# Variants of an antibody Fv against a Vibrionales GNAT family N-acetyltransferase

The starting design is an antibody Fv that sits on a patch of strands and loops of a GNAT family N-acetyltransferase from Vibrionales. All structures and binding outcomes described here are computed predictions, not measurements.

Target: MLKIKIDLHKEEISWVTEIRQLNSDILHRHILPKLQHHSYLIDFEFNERESIGTIVSGNGNTLGHFTLL

Starting design: VH: QVQLVQSGAEVKKPGASVKVSCKASGYTSKSQDIHWVRQAPGQGLEWMGRIDPEPGATKYAPRLQDRVTMTRDTSTSTVYMELSSLRSEDTAVYYCARNDDNPNSYEDYWGQGTTVTVSS VL: DVVMTQSPLSLPVTLGQPASISCKSSQSLPDEDPAKYLNWFQQRPGQSPRRLIYEGSKRLSGVPDRFSGSGSGTDFTLKISRVEAEDVGVYYCMQSSPKGWTFGQGTRLEIK

Predicted structure:
Amino acid sequence: MLKIKIDLHKEEISWVTEIRQLNSDILHRHILPKLQHHSYLIDFEFNERESIGTIVSGNGNTLGHFTLL
Amino acid sequence: QVQLVQSGAEVKKPGASVKVSCKASGYTSKSQDIHWVRQAPGQGLEWMGRIDPEPGATKYAPRLQDRVTMTRDTSTSTVYMELSSLRSEDTAVYYCARNDDNPNSYEDYWGQGTTVTVSS
Amino acid sequence: DVVMTQSPLSLPVTLGQPASISCKSSQSLPDEDPAKYLNWFQQRPGQSPRRLIYEGSKRLSGVPDRFSGSGSGTDFTLKISRVEAEDVGVYYCMQSSPKGWTFGQGTRLEIK
Repeated sequence: MLKIKIDLHKEEISWVTEIRQLNSDILHRHILPKLQHHSYLIDFEFNERESIGTIVSGNGNTLGHFTLL
Repeated sequence: QVQLVQSGAEVKKPGASVKVSCKASGYTSKSQDIHWVRQAPGQGLEWMGRIDPEPGATKYAPRLQDRVTMTRDTSTSTVYMELSSLRSEDTAVYYCARNDDNPNSYEDYWGQGTTVTVSS
Repeated sequence: DVVMTQSPLSLPVTLGQPASISCKSSQSLPDEDPAKYLNWFQQRPGQSPRRLIYEGSKRLSGVPDRFSGSGSGTDFTLKISRVEAEDVGVYYCMQSSPKGWTFGQGTRLEIK
């Protein structure tokens, strides 16, 4: 199990959760329910060396970040 | 109404640097990225990068990443794009842009453009 | 790295006639619906670019319904059902994935 911290900028929330593996389907399931608009198209970019990910809208804007703990 | 107002035109010599500002006026909600796009005379659009003003995270186009720096001043709602080691190929109009992710009204805001001329 | 290729690069059209612009990506865009990252821009002479279409087919506010976008996979199309004089300009496709924006090289629409 991996521990991740997720920060959503517009919603002004942060939380820690455990996931079996780092993949987009699992990230979607944890993140989509907490977004202000559930119809957001989101995607992810992950930097393995720094263990930091970016949550990006379909419009190319930063929505938040996630970090492996 | 949101407006993006850019700094004025600049003339530079090769090897110099230029720093273009982009100030958001009117209401600005929570941090949204500012993108920079340039256009050489008679040519197409080239994305240079983006900055998330809070916390200041950046992503640069690979072709420019060793010469471009984007910064911000949150107290004045201003972002900056600095391009170093200028060449004649960098002569272009430089635009800043932000776009609203609101699914009920999907709106784009573009600055007026800043002409940068690089000549000997 | 994604390359967006437009055709034609020059598009002379008679007023009132339809126009069609093709855009192809060098690789499939992310997600099961790749059109979701596909945008179309218009740039009138002397003006900043203006987004017309987002998510492949959705029009921005104020964009006339004679503009429509479609496509899937790596192939996307912008159509203008009846070209008007005000439609003169350069049209760009653009993908908006997390790695950054990539524009096509542009299609210049002219009235012949």

Binder residues are marked HC (heavy chain) or LC (light chain), and unmarked residues belong to the target. Numbering is sequential along each chain and follows no antibody scheme.

The interface centres on the target loop from G58 to T62, which forms hydrogen bonds with HC D33, HC H35, CDR-H3, CDR-L3 and the framework residue LC R51. On one flank, the light chain rests against L41, D43 and V56. On the other, HC K30 lies against K10, while HC K59 forms a salt bridge with E45. Each round is compared with the baseline, the best design up to that point.

## 1. HC D52E

HC D52, in CDR-H2, rests against T62. The mutation gives a predicted gain and is kept. Glutamate retains that contact and adds hydrogen bonds to H9 and H65, probably because its extra methylene brings the carboxylate within reach of the histidines.

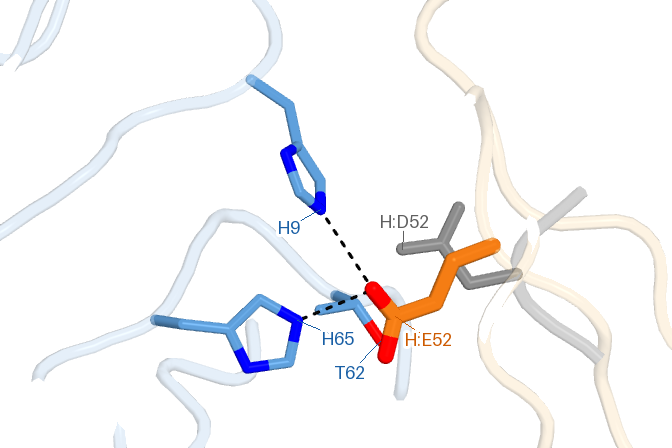
HC D52E near H9, T62 and H65, with the old side chain gray, the new one orange and target residues blue. The close-ups each come from a single predicted structure, whose polar contacts are dashed; the discussion ignores those that don't recur across predictions.

## 2. HC P55Y/N99T

HC P55 in CDR-H2 has no stable target contact, and HC N99 in CDR-H3 hydrogen-bonds to N61 through its backbone. A predicted gain follows, and both mutations enter the baseline. Tyrosine lies against H9 and threonine preserves the backbone bond, though HC E52 loses H65. Aromatic packing on the histidine may help, but neither mutation is tested alone.

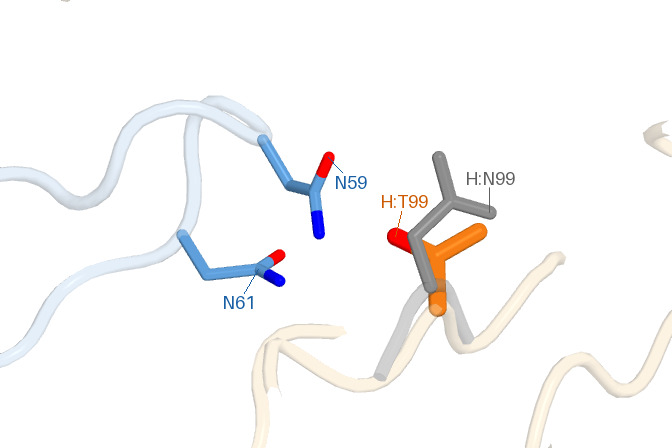
HC N99T beside N59 and N61.

## 3. HC Q32N/E52L

HC Q32 in CDR-H1 only grazes K10 and N61, while HC E52 contacts T62. Predicted binding is about level, so the baseline stands. Asparagine hydrogen-bonds to K10, and leucine covers H9 and T62. Nonpolar contact may suffice at HC 52, or the two effects may cancel.

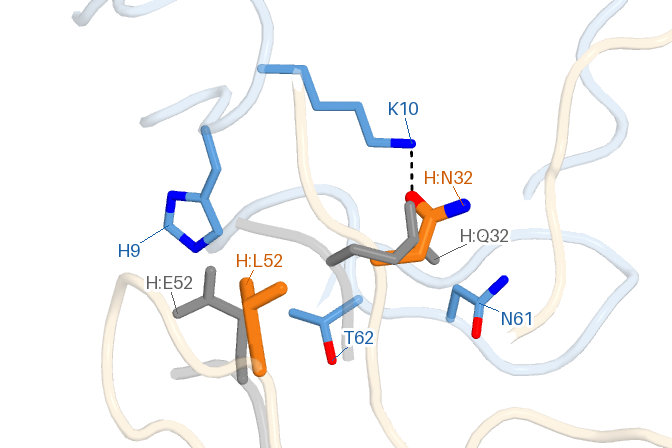
HC Q32N/E52L with H9, K10, N61 and T62.

## 4. LC E32Y

LC E32, in CDR-L1, makes no lasting contact with the target. Its replacement yields a predicted gain and is carried forward. Tyrosine makes no lasting contact either, so direct interactions do not explain the result. Removing a negative charge near the acidic D43 region is one possibility.

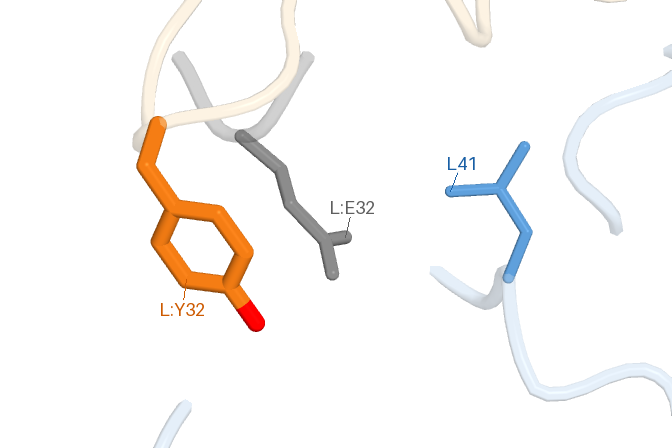
LC E32Y with L41.

## 5. HC Y55D/LC Y37I

HC Y55 lies against H9, and LC Y37 in CDR-L1 spans L41 and G58. The pair brings a large predicted loss and is dropped. Aspartate engages H65 instead of H9, and isoleucine reaches only L41. Losing the broad surface of either ring could be responsible.

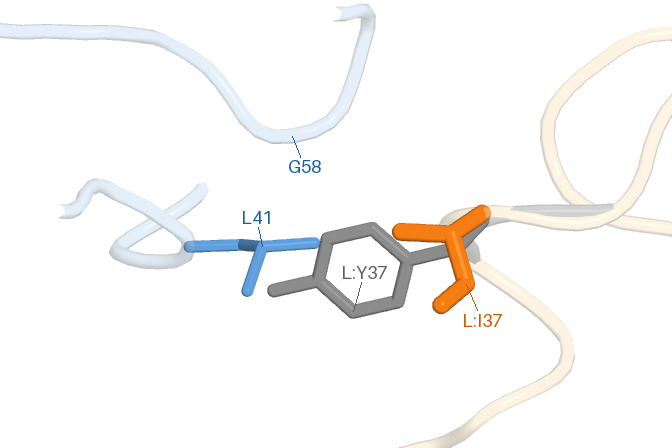
LC Y37I near L41 and G58, with the old binder overlaid on the new pose.

## 6. LC N39R

LC N39, in CDR-L1, just brushes N59. The prediction is essentially unchanged, and the mutation is not kept. Arginine hydrogen-bonds to N59 and the G58 backbone, while HC T99 loses its side-chain bond to N61. That loss, or the cost of burying a charge, may offset the new bonds.

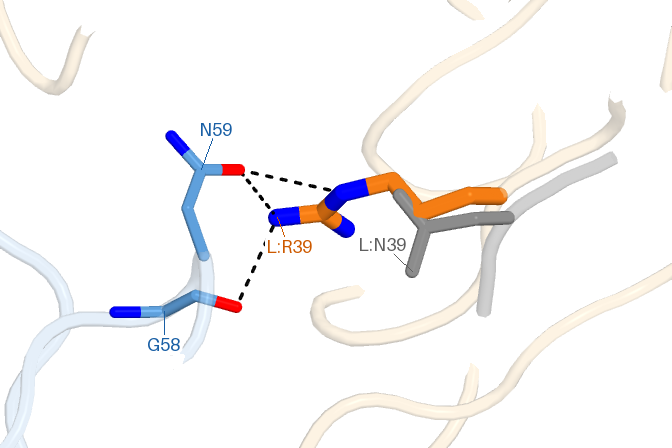
LC N39R beside G58 and N59.

## 7. HC K59R/P103L

HC K59 in CDR-H2 pairs with E45, and HC P103 in CDR-H3 lightly touches H37 and H38. The result is a predicted loss, leaving the baseline in place. Arginine keeps the salt bridge, but leucine finds no stable partner. The pose shifts and bonds to H9, K10 and N61 disappear, which plausibly accounts for the decline.

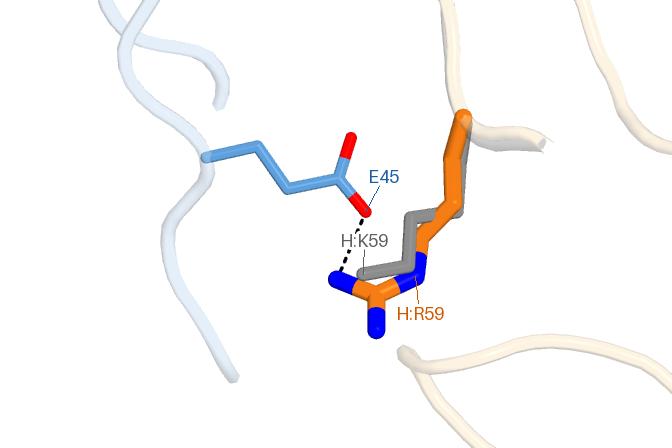
HC K59R near E45, with the old binder overlaid on the new pose.

## 8. HC P103G/LC S96N

HC P103 skims H37 and H38, while LC S96 in CDR-L3 hydrogen-bonds to the G58 backbone. A large predicted loss rules the pair out. Asparagine keeps that bond and contacts N59, but glycine holds no contact, and the binder moves, losing bonds to H9 and K10. A looser CDR-H3 or crowding at the central loop could be the cause.

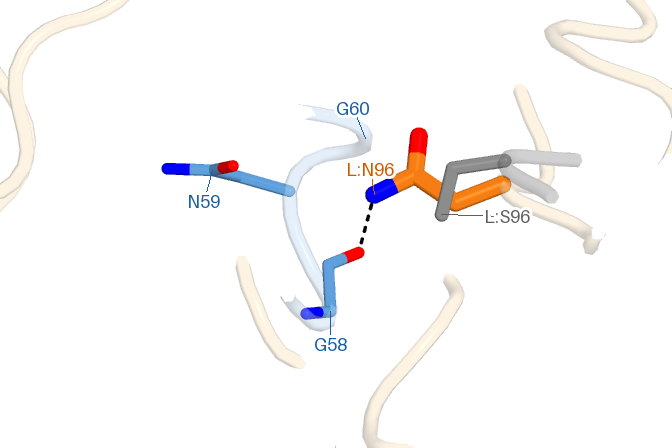
LC S96N with G58, N59 and G60.

## 9. HC Q32N/D33N

In this baseline HC Q32 hydrogen-bonds to K10. Its neighbour HC D33 contacts N61 and bonds to both the backbone and side chain of T62. The predicted loss is large, and the variant is discarded. No reliable pose emerges, so new contacts cannot be assigned. Because HC Q32N was tolerated in round 3, suspicion falls on replacing the HC D33 carboxylate with an amide, a weaker acceptor.

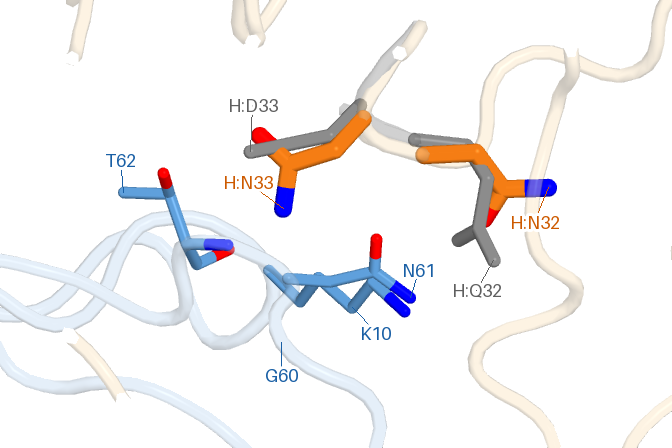
HC Q32N/D33N placed on the earlier design's pose, near K10, G60, N61 and T62.

## 10. HC T99V/LC W101F

HC T99 bonds to N61 through backbone and side chain, and LC W101 in CDR-L3 bonds to the N59 backbone. Together the mutations cause a large predicted loss and are rejected. Valine keeps only the backbone bond, and phenylalanine merely rests against N59. Each removes a hydrogen-bond donor, so this round alone cannot assign the cost.

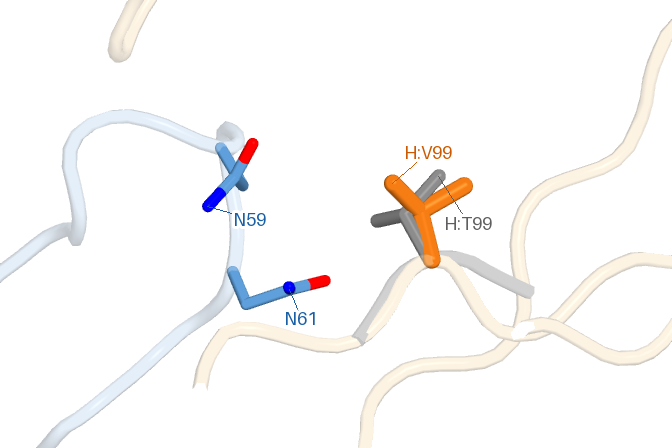
HC T99V beside N59 and N61.

## 11. HC E52M

HC E52 hydrogen-bonds to H9 and lies against both H9 and T62. Methionine produces a predicted loss and is not retained. It touches only T62, and the shifted pose loses bonds to K10 and N61. Contact with H9, which glutamate and leucine make but aspartate and methionine lack, appears to matter here.

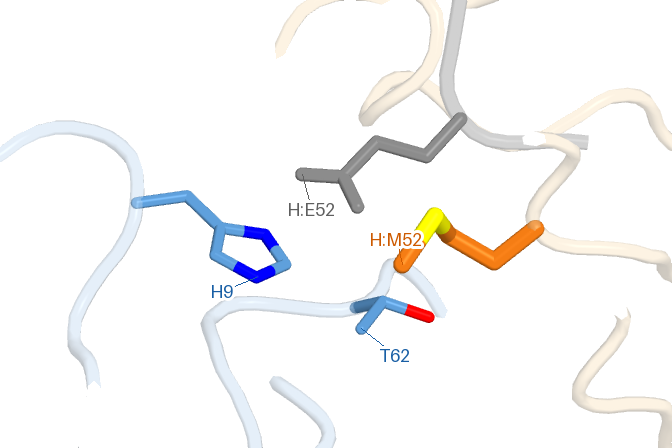
HC E52M with H9 and T62.

## 12. HC T99V/S105Y

HC T99 holds N61 with two hydrogen bonds, whereas HC S105, also in CDR-H3, has no regular partner. Neither gain nor loss is predicted, and the baseline stays. Valine retains the backbone bond, and tyrosine remains unengaged. In a shifted pose, new HC R50 contacts with E45 and G60 may compensate for lost bonds to H9 and K10.

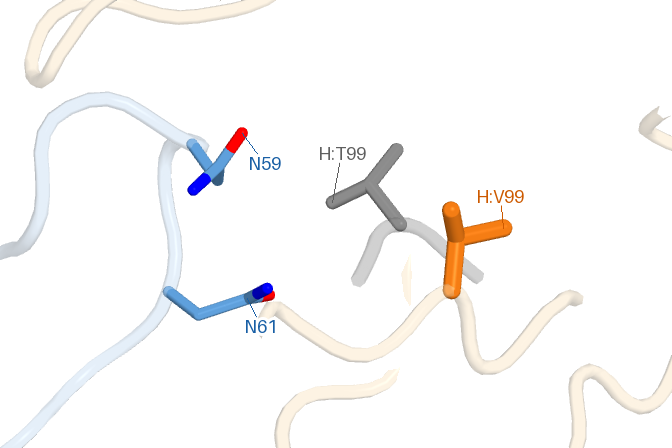
HC T99V near N59 and N61.

## 13. HC R50H/LC Y37F

HC R50 in CDR-H2 has marginal contact with T54, V56, G60 and T62, and LC Y37 covers L41 and G58. This variant shows a large predicted loss and is set aside. Histidine bonds to the G60 backbone and phenylalanine preserves the packing, yet bonds to H9, K10 and N61 vanish elsewhere. The local contacts do not reveal which mutation is responsible.

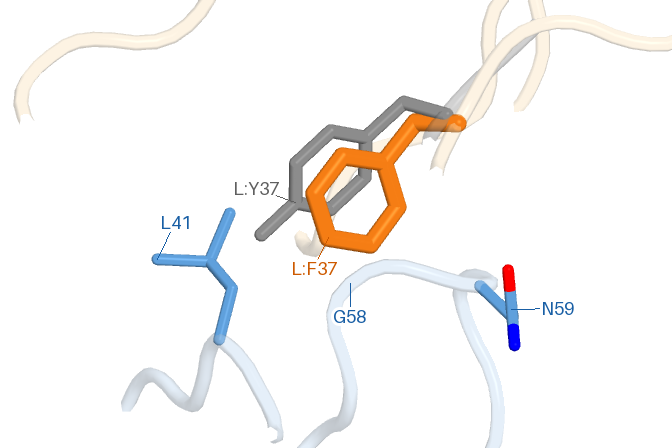
LC Y37F near L41, G58 and N59, with the old binder overlaid on the new pose.

## 14. HC Q32N/LC Y32R

HC Q32 bonds to K10, while LC Y32 has no stable contact. The outcome is a predicted gain, and both mutations join the baseline. Asparagine keeps the K10 bond and adds contact with N61, and arginine forms a salt bridge with D43. The progression from glutamate to tyrosine to arginine at LC 32 fits charge complementarity, although the arginine's contribution is not isolated.

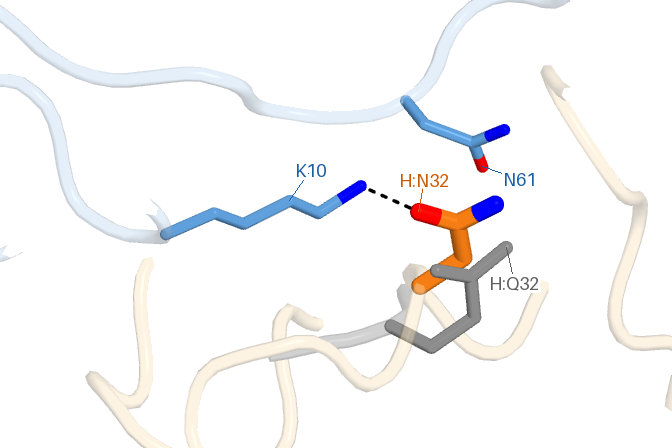
HC Q32N with K10 and N61.

## 15. HC Y55P/T99N

These mutations restore two starting residues, replacing HC Y55, which contacts H9, and HC T99, which bonds twice to N61. A large predicted loss results, so the baseline holds. Proline leaves H9, and asparagine makes only the backbone bond. As in round 2, the ring, the small branched side chain or both seem valuable.

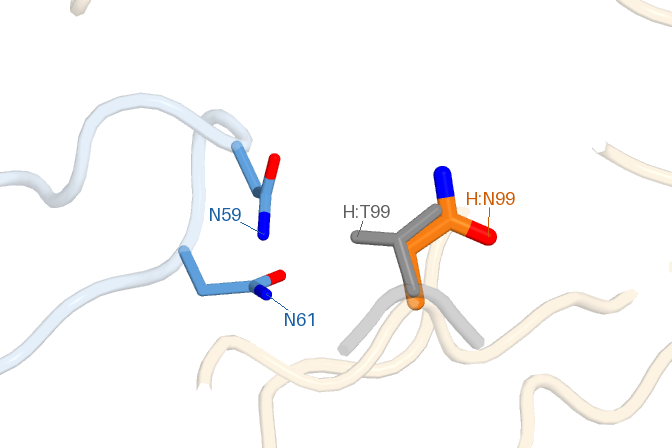
HC T99N beside N59 and N61.

## 16. HC N32S/T99V

HC N32 bonds to K10 and touches N61, the hydrogen-bond partner of HC T99. Predicted binding hardly moves, and neither mutation is adopted. Serine only grazes K10 and N61, while valine keeps the backbone bond and contacts N59. Together with round 12, this suggests that shape matters more than the hydroxyl at HC 99.

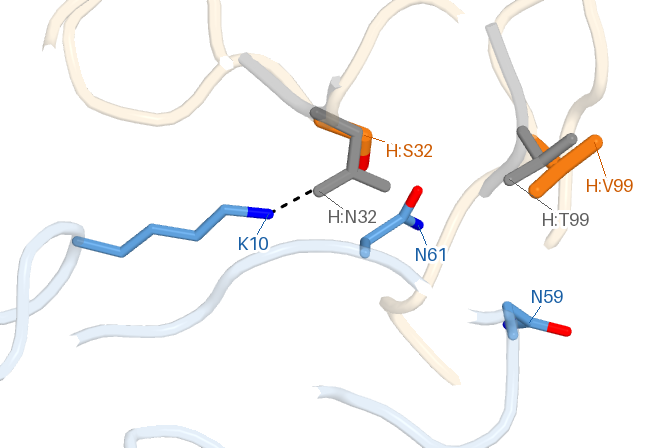
HC N32S/T99V with K10, N59 and N61.

## 17. HC Y55S/LC P98V

HC Y55 rests on H9, and LC P98 in CDR-L3 sits against D43, F44 and V56. The combination gives a predicted loss and is dropped. Serine scarcely reaches H9, whereas valine keeps the proline's contacts and adds E45. Reduced packing against H9 or a less rigid CDR-L3 may explain the result.

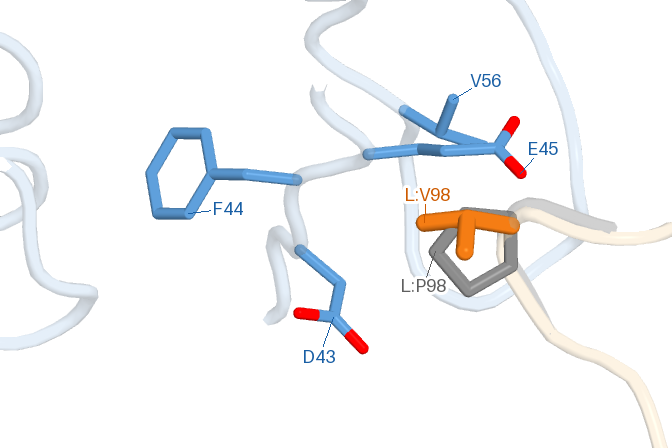
LC P98V with D43, F44, E45 and V56.

## The best design and what the predictions favor

The best design is that of round 14. It carries HC Q32N/D52E/P55Y/N99T and LC E32R, and shows a large predicted gain over the start, with a confidently modelled interface.

Final design: VH: QVQLVQSGAEVKKPGASVKVSCKASGYTSKSNDIHWVRQAPGQGLEWMGRIEPEYGATKYAPRLQDRVTMTRDTSTSTVYMELSSLRSEDTAVYYCARTDDNPNSYEDYWGQGTTVTVSS VL: DVVMTQSPLSLPVTLGQPASISCKSSQSLPDRDPAKYLNWFQQRPGQSPRRLIYEGSKRLSGVPDRFSGSGSGTDFTLKISRVEAEDVGVYYCMQSSPKGWTFGQGTRLEIK

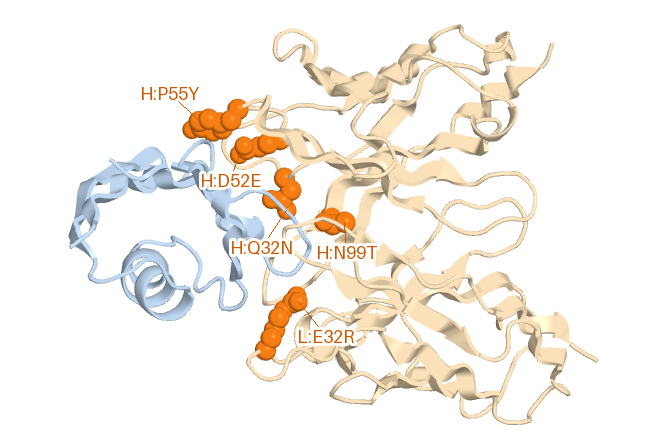
The final complex, with the target pale blue, the binder pale orange and side chains that differ from the start as orange spheres.

The predictions favor a polar network around the target's S57 to T62 segment. It is supplied by carboxylates at HC 33 and HC 101 and by hydrogen-bonding side chains at HC H35, LC R51, LC S96 and LC W101. HC 99 suits a small β-branched residue, threonine or valine. That tolerance points to the lost indole of LC W101 as the likelier cost in round 10.

Around this core, the favored designs reach H9 with glutamate at HC 52 and an aromatic ring at HC 55. They meet the acidic D43 and E45 with positive charges at LC 32 and HC 59, while HC 32 appears more permissive.

Methionine at HC 52 is disfavored, as is the shorter aspartate. Predicted losses also accompany neutralizing HC D33, shrinking HC Y55, or replacing HC R50, HC P103, LC Y37, LC S96 or LC P98, although each of these is seen only in paired mutations. A new local contact is no assurance of a predicted gain, particularly when existing bonds to H9, K10 or N61 are lost.